The target was a bacterial polysaccharide export protein N-terminal domain-containing protein.

Target sequence: MSATALELGEIVQVEVRDAAGVVTDFSHDYAVDASRLLRIPSLNMILAEGKPLTPDLRAEIENRFMTDGILTTVTVNLGIRGDRVDLENTIQPGDKLFVRMLNPDGTIDASSGSFPVDASGSINMPFLGGVLVRDNRFFEAEHQIEQGLLDAQIFTQPLVNVTRVELF

Starting minibinder sequence: MMKLEELREMIQAIIDDDEPDLEEIYEALYQLERFSRKNKPEDYDREEYNEVFEMLKEIAEENDIELPFSPNFIPVQ

All structures and effects on binding described here were computed by a predictive model, not measured.

## Variant 1: position 65

Changing the binder's loop residue Ile65 to Val gave a variant that scored below the starting design. Both side chains only grazed target Arg36, but binder Arg37 lost its hydrogen bond to the backbone of target Ser42. Any cost of the shorter side chain was probably indirect.

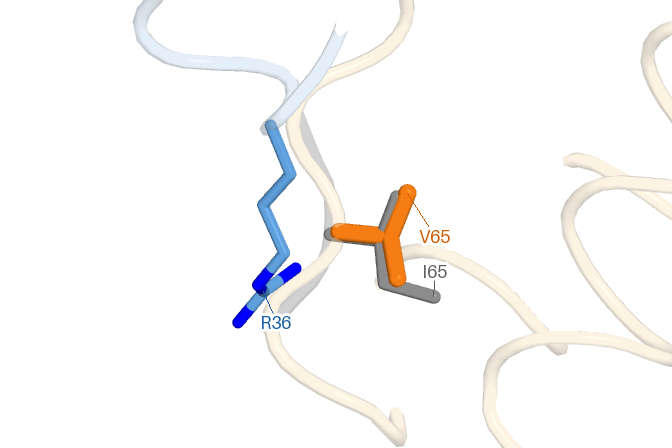
Ile65 to Val beside target Arg36, with the old side chain gray, the new one orange and target residues blue. Dashes in these pictures mark polar contacts in a single prediction; only those that persist from model to model count as bonds in the text.

## Variant 2: position 29

Leu29 to Ile, in the binder's second helix, came out behind in the prediction. Leucine had lightly touched target Met45; with isoleucine, the model could not place the binder reliably. Isoleucine branches closer to the backbone and may have fitted this helical site less well.

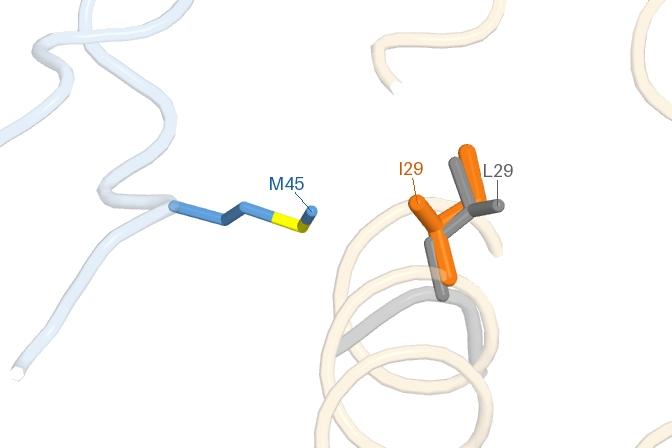
Leu29 to Ile near target Met45.

## Variant 3: positions 30 and 72

Tyr30 to Asp in helix 2, together with Asn72 to Pro in a loop, made the binder more likely to bind, by the model. Tyrosine had rested against target Met45 and Arg64. Aspartate kept the Met45 contact, hydrogen-bonded to target Asn44 and formed a salt bridge with Arg64, suggesting that a small acid suited this polar, positive patch. Pro72 brushed target Gln147 and Asp151, where asparagine had made no lasting contact.

The binder also shifted: its Arg34 traded a salt bridge with target Asp68 for a hydrogen bond to the backbone of target Leu43, while its Tyr26 and Arg37 each lost a hydrogen bond. Neither substitution could be credited alone, and both were carried forward.

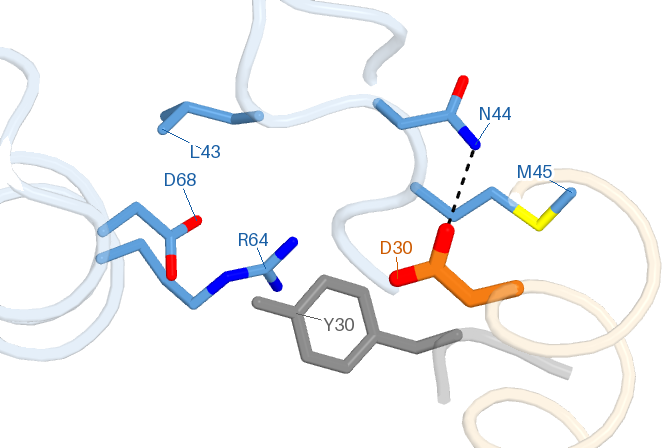
Tyr30 to Asp among target Leu43, Asn44, Met45, Arg64 and Asp68.

## Variant 4: positions 23, 26 and 64

The combination of Glu23 to Ile, Tyr26 to Glu and Asp64 to Gln scored far below the best design so far. No dependable binding arrangement emerged. In helix 2, Glu23 had paired with target Lys51, while Tyr26 had lain across target Ser35, Arg36, Leu37 and Leu47 and hydrogen-bonded to the Ser35 backbone. Binder Asp64 had bonded to Arg36 through its own backbone. Losing both a salt bridge and a broad aromatic contact was a plausible cause.

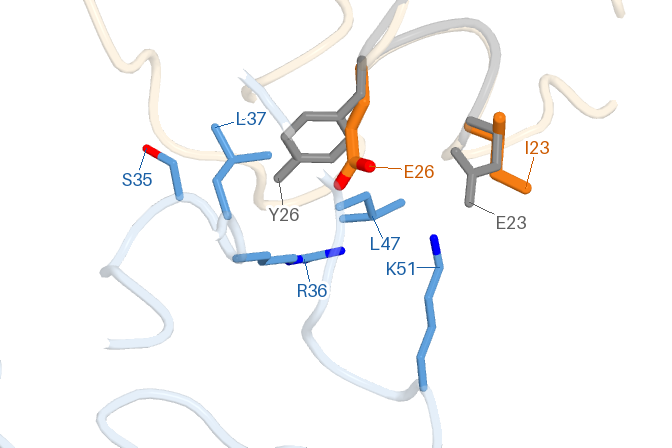
Tyr26 to Glu and Glu23 to Ile, overlaid on the earlier pose, with target Ser35, Arg36, Leu37, Leu47 and Lys51.

## Variant 5: positions 31, 64 and 76

With Gln31 to Lys, Asp64 to Glu and Val76 to Ala, the design came out ahead in the prediction, and all three were kept. Binder positions 31 and 76 had no consistent target contact before or after, and Glu64 retained the backbone hydrogen bond to target Arg36. The contacts did not explain the gain.

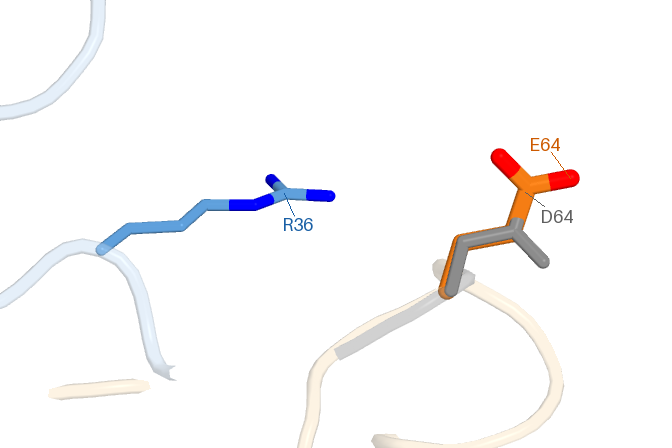
Asp64 to Glu beside target Arg36.

## Variant 6: positions 29, 65 and 66

Leu29 to Phe, Ile65 to Glu and Glu66 to Arg together left the binder far less likely to bind, by the model. Its position on the target became uncertain. Leu29 and Ile65 had made only light contacts, but the loop residue Glu66 had packed against target Ala34 and Phe139 and formed a salt bridge with target Arg137. Reversing that charge may have caused repulsion, although the other substitutions could also have contributed.

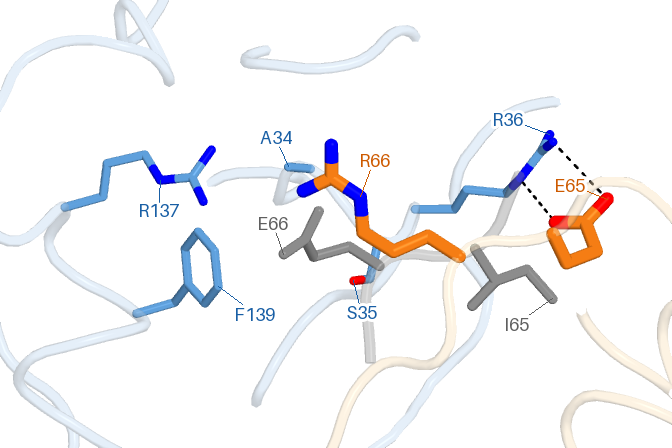
Glu66 to Arg and Ile65 to Glu near target Ala34, Ser35, Arg36, Arg137 and Phe139.

## Variant 7: position 50

Asn50 to Asp, in the binder's third helix, fell far behind in the prediction. Neither residue engaged the target. Elsewhere, binder Arg34 and Pro68 lost hydrogen bonds to target Ser42 and Arg39, respectively, and binder Glu66 approached the like-charged target Glu140. How the distant substitution produced these changes was unclear.

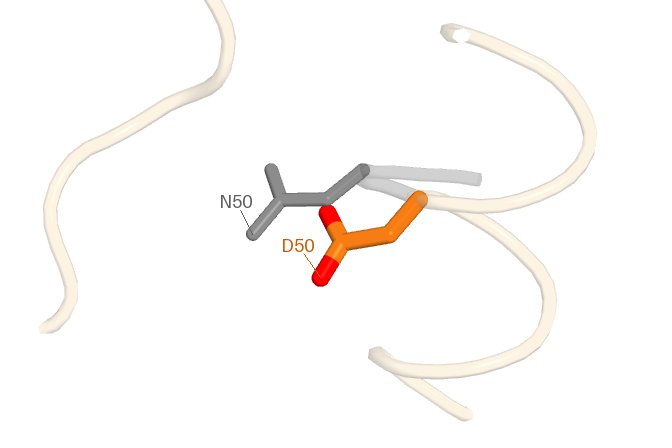
Asn50 to Asp, with no target residue near enough to show.

## Variant 8: positions 23, 38 and 66

A variant carrying Glu23 to Asp, Lys38 to His and Glu66 to Lys scored far below the best design so far. The shorter Asp23 lost the salt bridge to target Lys51 and scarcely reached target Leu47. Lys66 found a new partner in target Glu88 but placed a positive charge near target Arg137. His38 hydrogen-bonded to target Gln157, which lysine had only skimmed. The new bonds apparently did not compensate for the two lost salt bridges.

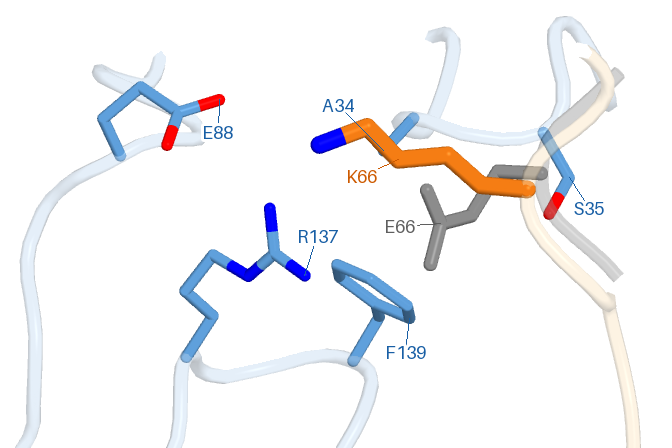
Glu66 to Lys with target Ala34, Ser35, Glu88, Arg137 and Phe139.

## Variant 9: position 30

By the model, Asp30 to Ser made binding much less likely. Aspartate had hydrogen-bonded to target Asn44 and packed against target Met45, whereas the serine variant had no convincing placement. Serine can also form hydrogen bonds, but may have been too short to maintain these contacts.

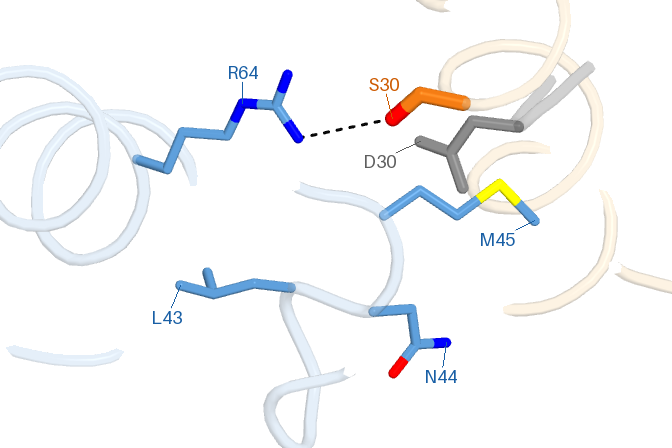
Asp30 to Ser near target Leu43, Asn44, Met45 and Arg64.

## Variant 10: position 34

Arg34 to Leu, in helix 2, came out far behind in the prediction. Arginine had donated hydrogen bonds to the backbone of target Ser42 and Leu43, which a leucine side chain cannot do; Leu34 merely grazed target Gln157. Binder Asp30 regained a salt bridge with target Arg64, while binder Glu66 neared target Glu140. Arginine's bonds seemed to outweigh its own unfavorable proximity to Arg64.

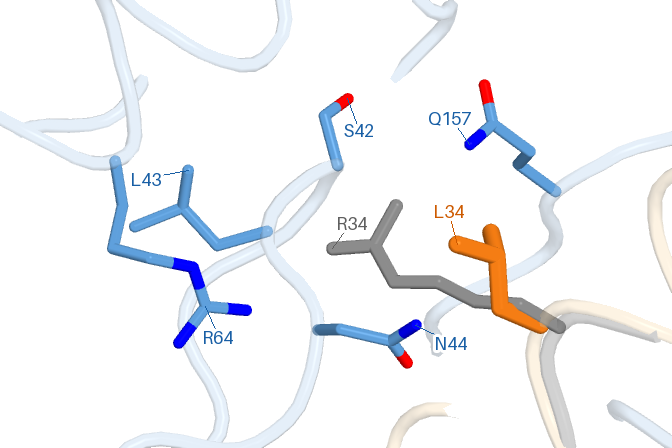
Arg34 to Leu with target Ser42, Leu43, Asn44, Arg64 and Gln157.

## Variant 11: position 34

Arg34 to Gly scored far below the best design so far. Glycine made no lasting target contact, and binder Glu66 again approached target Glu140. Since both leucine and glycine fared poorly, the missing hydrogen bonds were a likelier explanation than crowding, although glycine may also have loosened the helix.

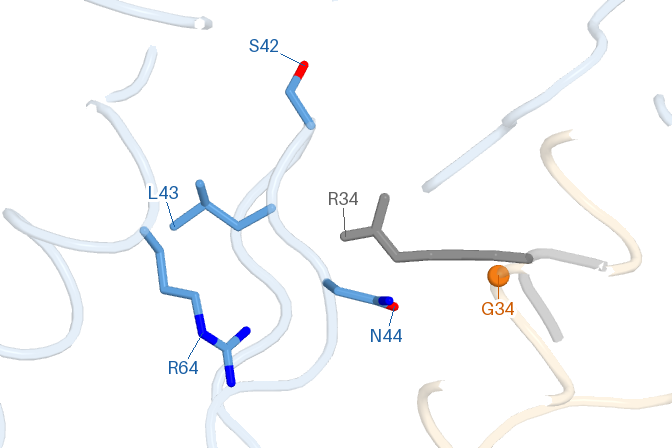
Arg34 to Gly near target Ser42, Leu43, Asn44 and Arg64.

## Variant 12: positions 66 and 67

Pairing Glu66 to Arg with Leu67 to Phe put the design far behind in the prediction. Arg66 preserved the packing on target Ala34 and Phe139, but attraction to target Arg137 gave way to a like-charge encounter. Phe67, like leucine, only brushed target Ser35 and His143. Binder Arg34 gained a salt bridge with target Asp68, while binder Asp30 lost its bond to target Asn44. Charge reversal was again the suspected cause, though it was never tested alone.

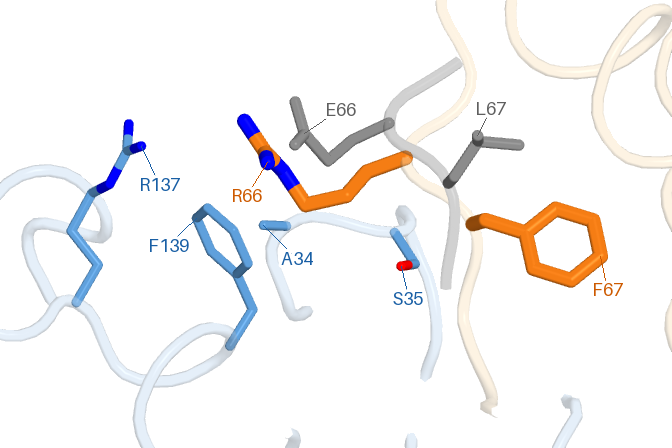
Glu66 to Arg and Leu67 to Phe with target Ala34, Ser35, Arg137 and Phe139.

## Variant 13: positions 30 and 33

The model rated a variant with Asp30 to Val and Glu33 to Val far less likely to bind. It gave no trustworthy arrangement of the complex. Both helix 2 acids had hydrogen-bonded to target Asn44 and packed against target Met45, and Glu33 had also paired with target Arg39. Valine could supply none of the polar interactions, which probably mattered even beside a hydrophobic methionine.

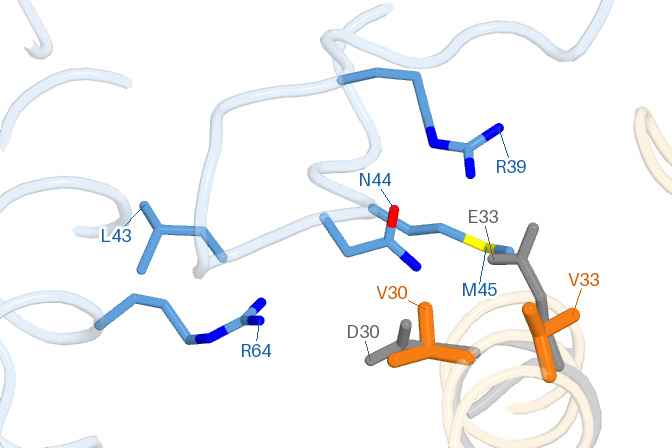
Asp30 to Val and Glu33 to Val, overlaid on the earlier pose, with target Arg39, Asn44, Met45 and Arg64.

## Variant 14: position 69

The loop substitution Phe69 to His scored far below the best design so far. Phenylalanine had packed against target Met45, and with histidine the binder had no well-defined position. The smaller, more polar ring was presumably a poorer partner for methionine.

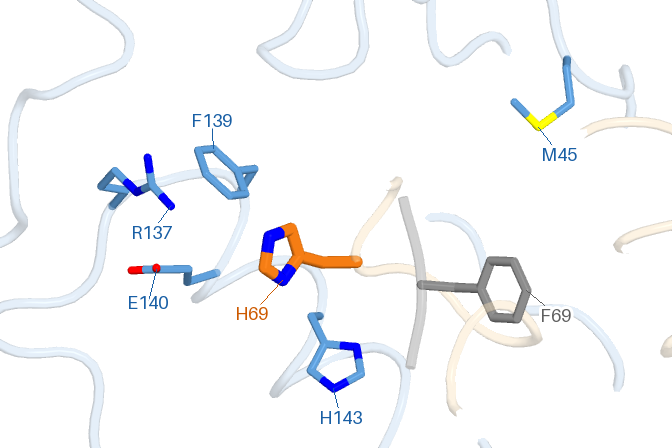
Phe69 to His near target Met45, Arg137, Phe139, Glu140 and His143.

## Variant 15: position 34

With Arg34 to Pro, binding became far less likely, by the model. The binder could no longer be placed with confidence. Proline removed the hydrogen bonds to target Ser42 and Leu43 and, lacking a backbone amide hydrogen, may also have distorted helix 2.

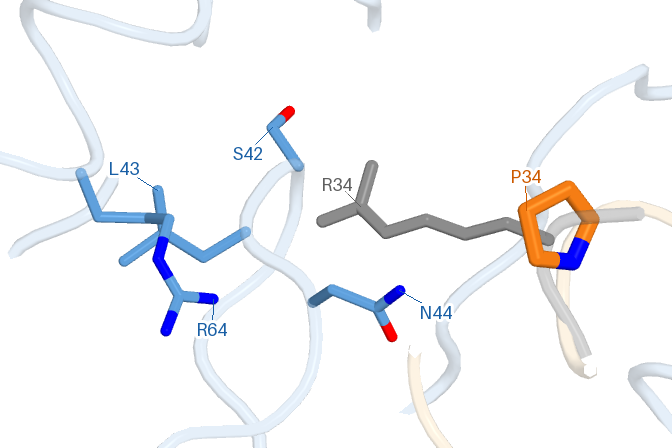
Arg34 to Pro near target Ser42, Leu43, Asn44 and Arg64.

## Variant 16: position 38

Lys38 to Ala, in helix 2, scored above the best design so far and was carried forward. Lysine had made only glancing contact with target Gln157, and alanine made no steady contact, but neighboring binder Arg37 now packed against target Pro158. Trimming a long, little-used side chain may have let its neighbor settle against the target.

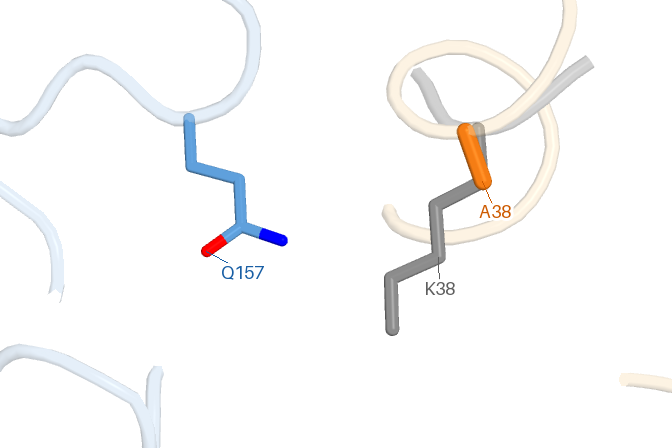
Lys38 to Ala near target Gln157.

## Variant 17: positions 29 and 34

Leu29 to Trp combined with Arg34 to Asp came out far behind in the prediction. No reliable complex was modelled. Tryptophan may have been too bulky where leucine had packed against target Met45, and aspartate could not donate arginine's hydrogen bonds to the target backbone. Either change might have sufficed.

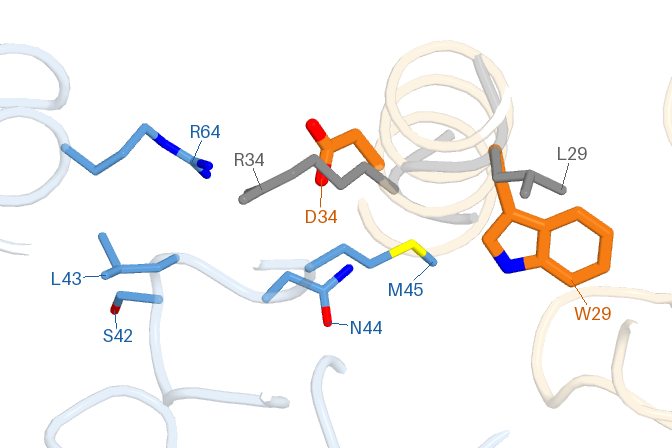
Arg34 to Asp and Leu29 to Trp, overlaid on the earlier pose, with target Ser42, Leu43, Met45 and Arg64.

## Variant 18: positions 42 and 68

Two loop substitutions, Glu42 to Asp and Pro68 to Val, made the binder much less likely to bind, by the model. Its placement became uncertain. Glu42 had not engaged the target, whereas Pro68 had packed against target Leu37 and Met45 and hydrogen-bonded through its backbone to target Arg39 and His143. Losing proline's rigid ring was the likelier cause, but this was not isolated.

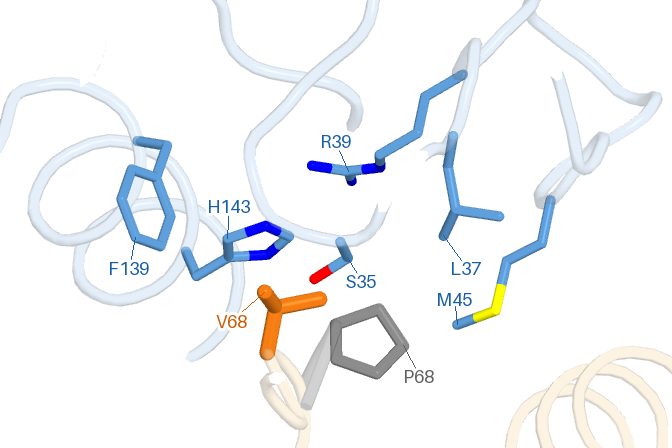
Pro68 to Val with target Leu37, Arg39, Met45 and His143.

## The resulting design

Variant 16 was the best overall, far ahead of the starting design in the prediction and with a confidently modelled interface. It carried Tyr30 to Asp, Gln31 to Lys, Lys38 to Ala, Asp64 to Glu, Asn72 to Pro and Val76 to Ala.

Final sequence: MMKLEELREMIQAIIDDDEPDLEEIYEALDKLERFSRANKPEDYDREEYNEVFEMLKEIAEENEIELPFSPPFIPAQ

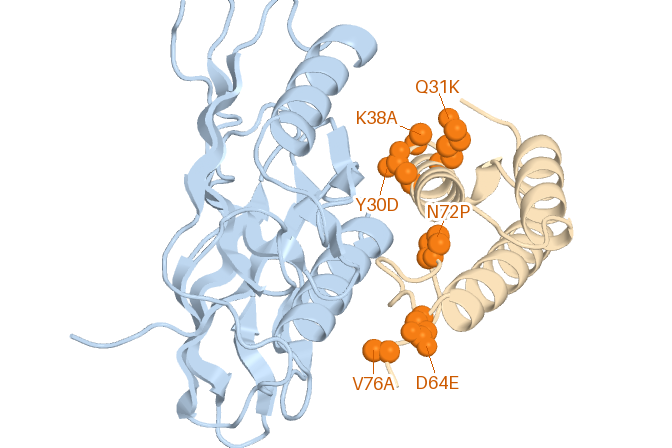
The final complex, with the target pale blue, the binder pale orange and side chains that differ from the start as orange spheres.

The predictions favored a binder that surrounded target Leu37, Met45 and Leu47 with well-fitted hydrophobic side chains: Tyr26 and Leu29 from helix 2, and Pro68 and Phe69 from the loop. Around these, they favored acids at binder positions 23, 33 and 66, facing target Lys51, Arg39 and Arg137, and an aspartate at 30 bonding to target Asn44. Arginine was preferred at binder position 34, where it reached the target backbone, and a small residue at 38 accompanied the packing of binder Arg37 against target Pro158.

The predictions disfavored replacing Arg34, shortening Asp30, making position 69 more polar, and even conservative changes to Leu29 or Ile65. Positive charge at 66 and removal of the other interface acids or rings also appeared harmful, though only in combined substitutions. Distance from the target was no guarantee of tolerance, as Asn50 to Asp showed.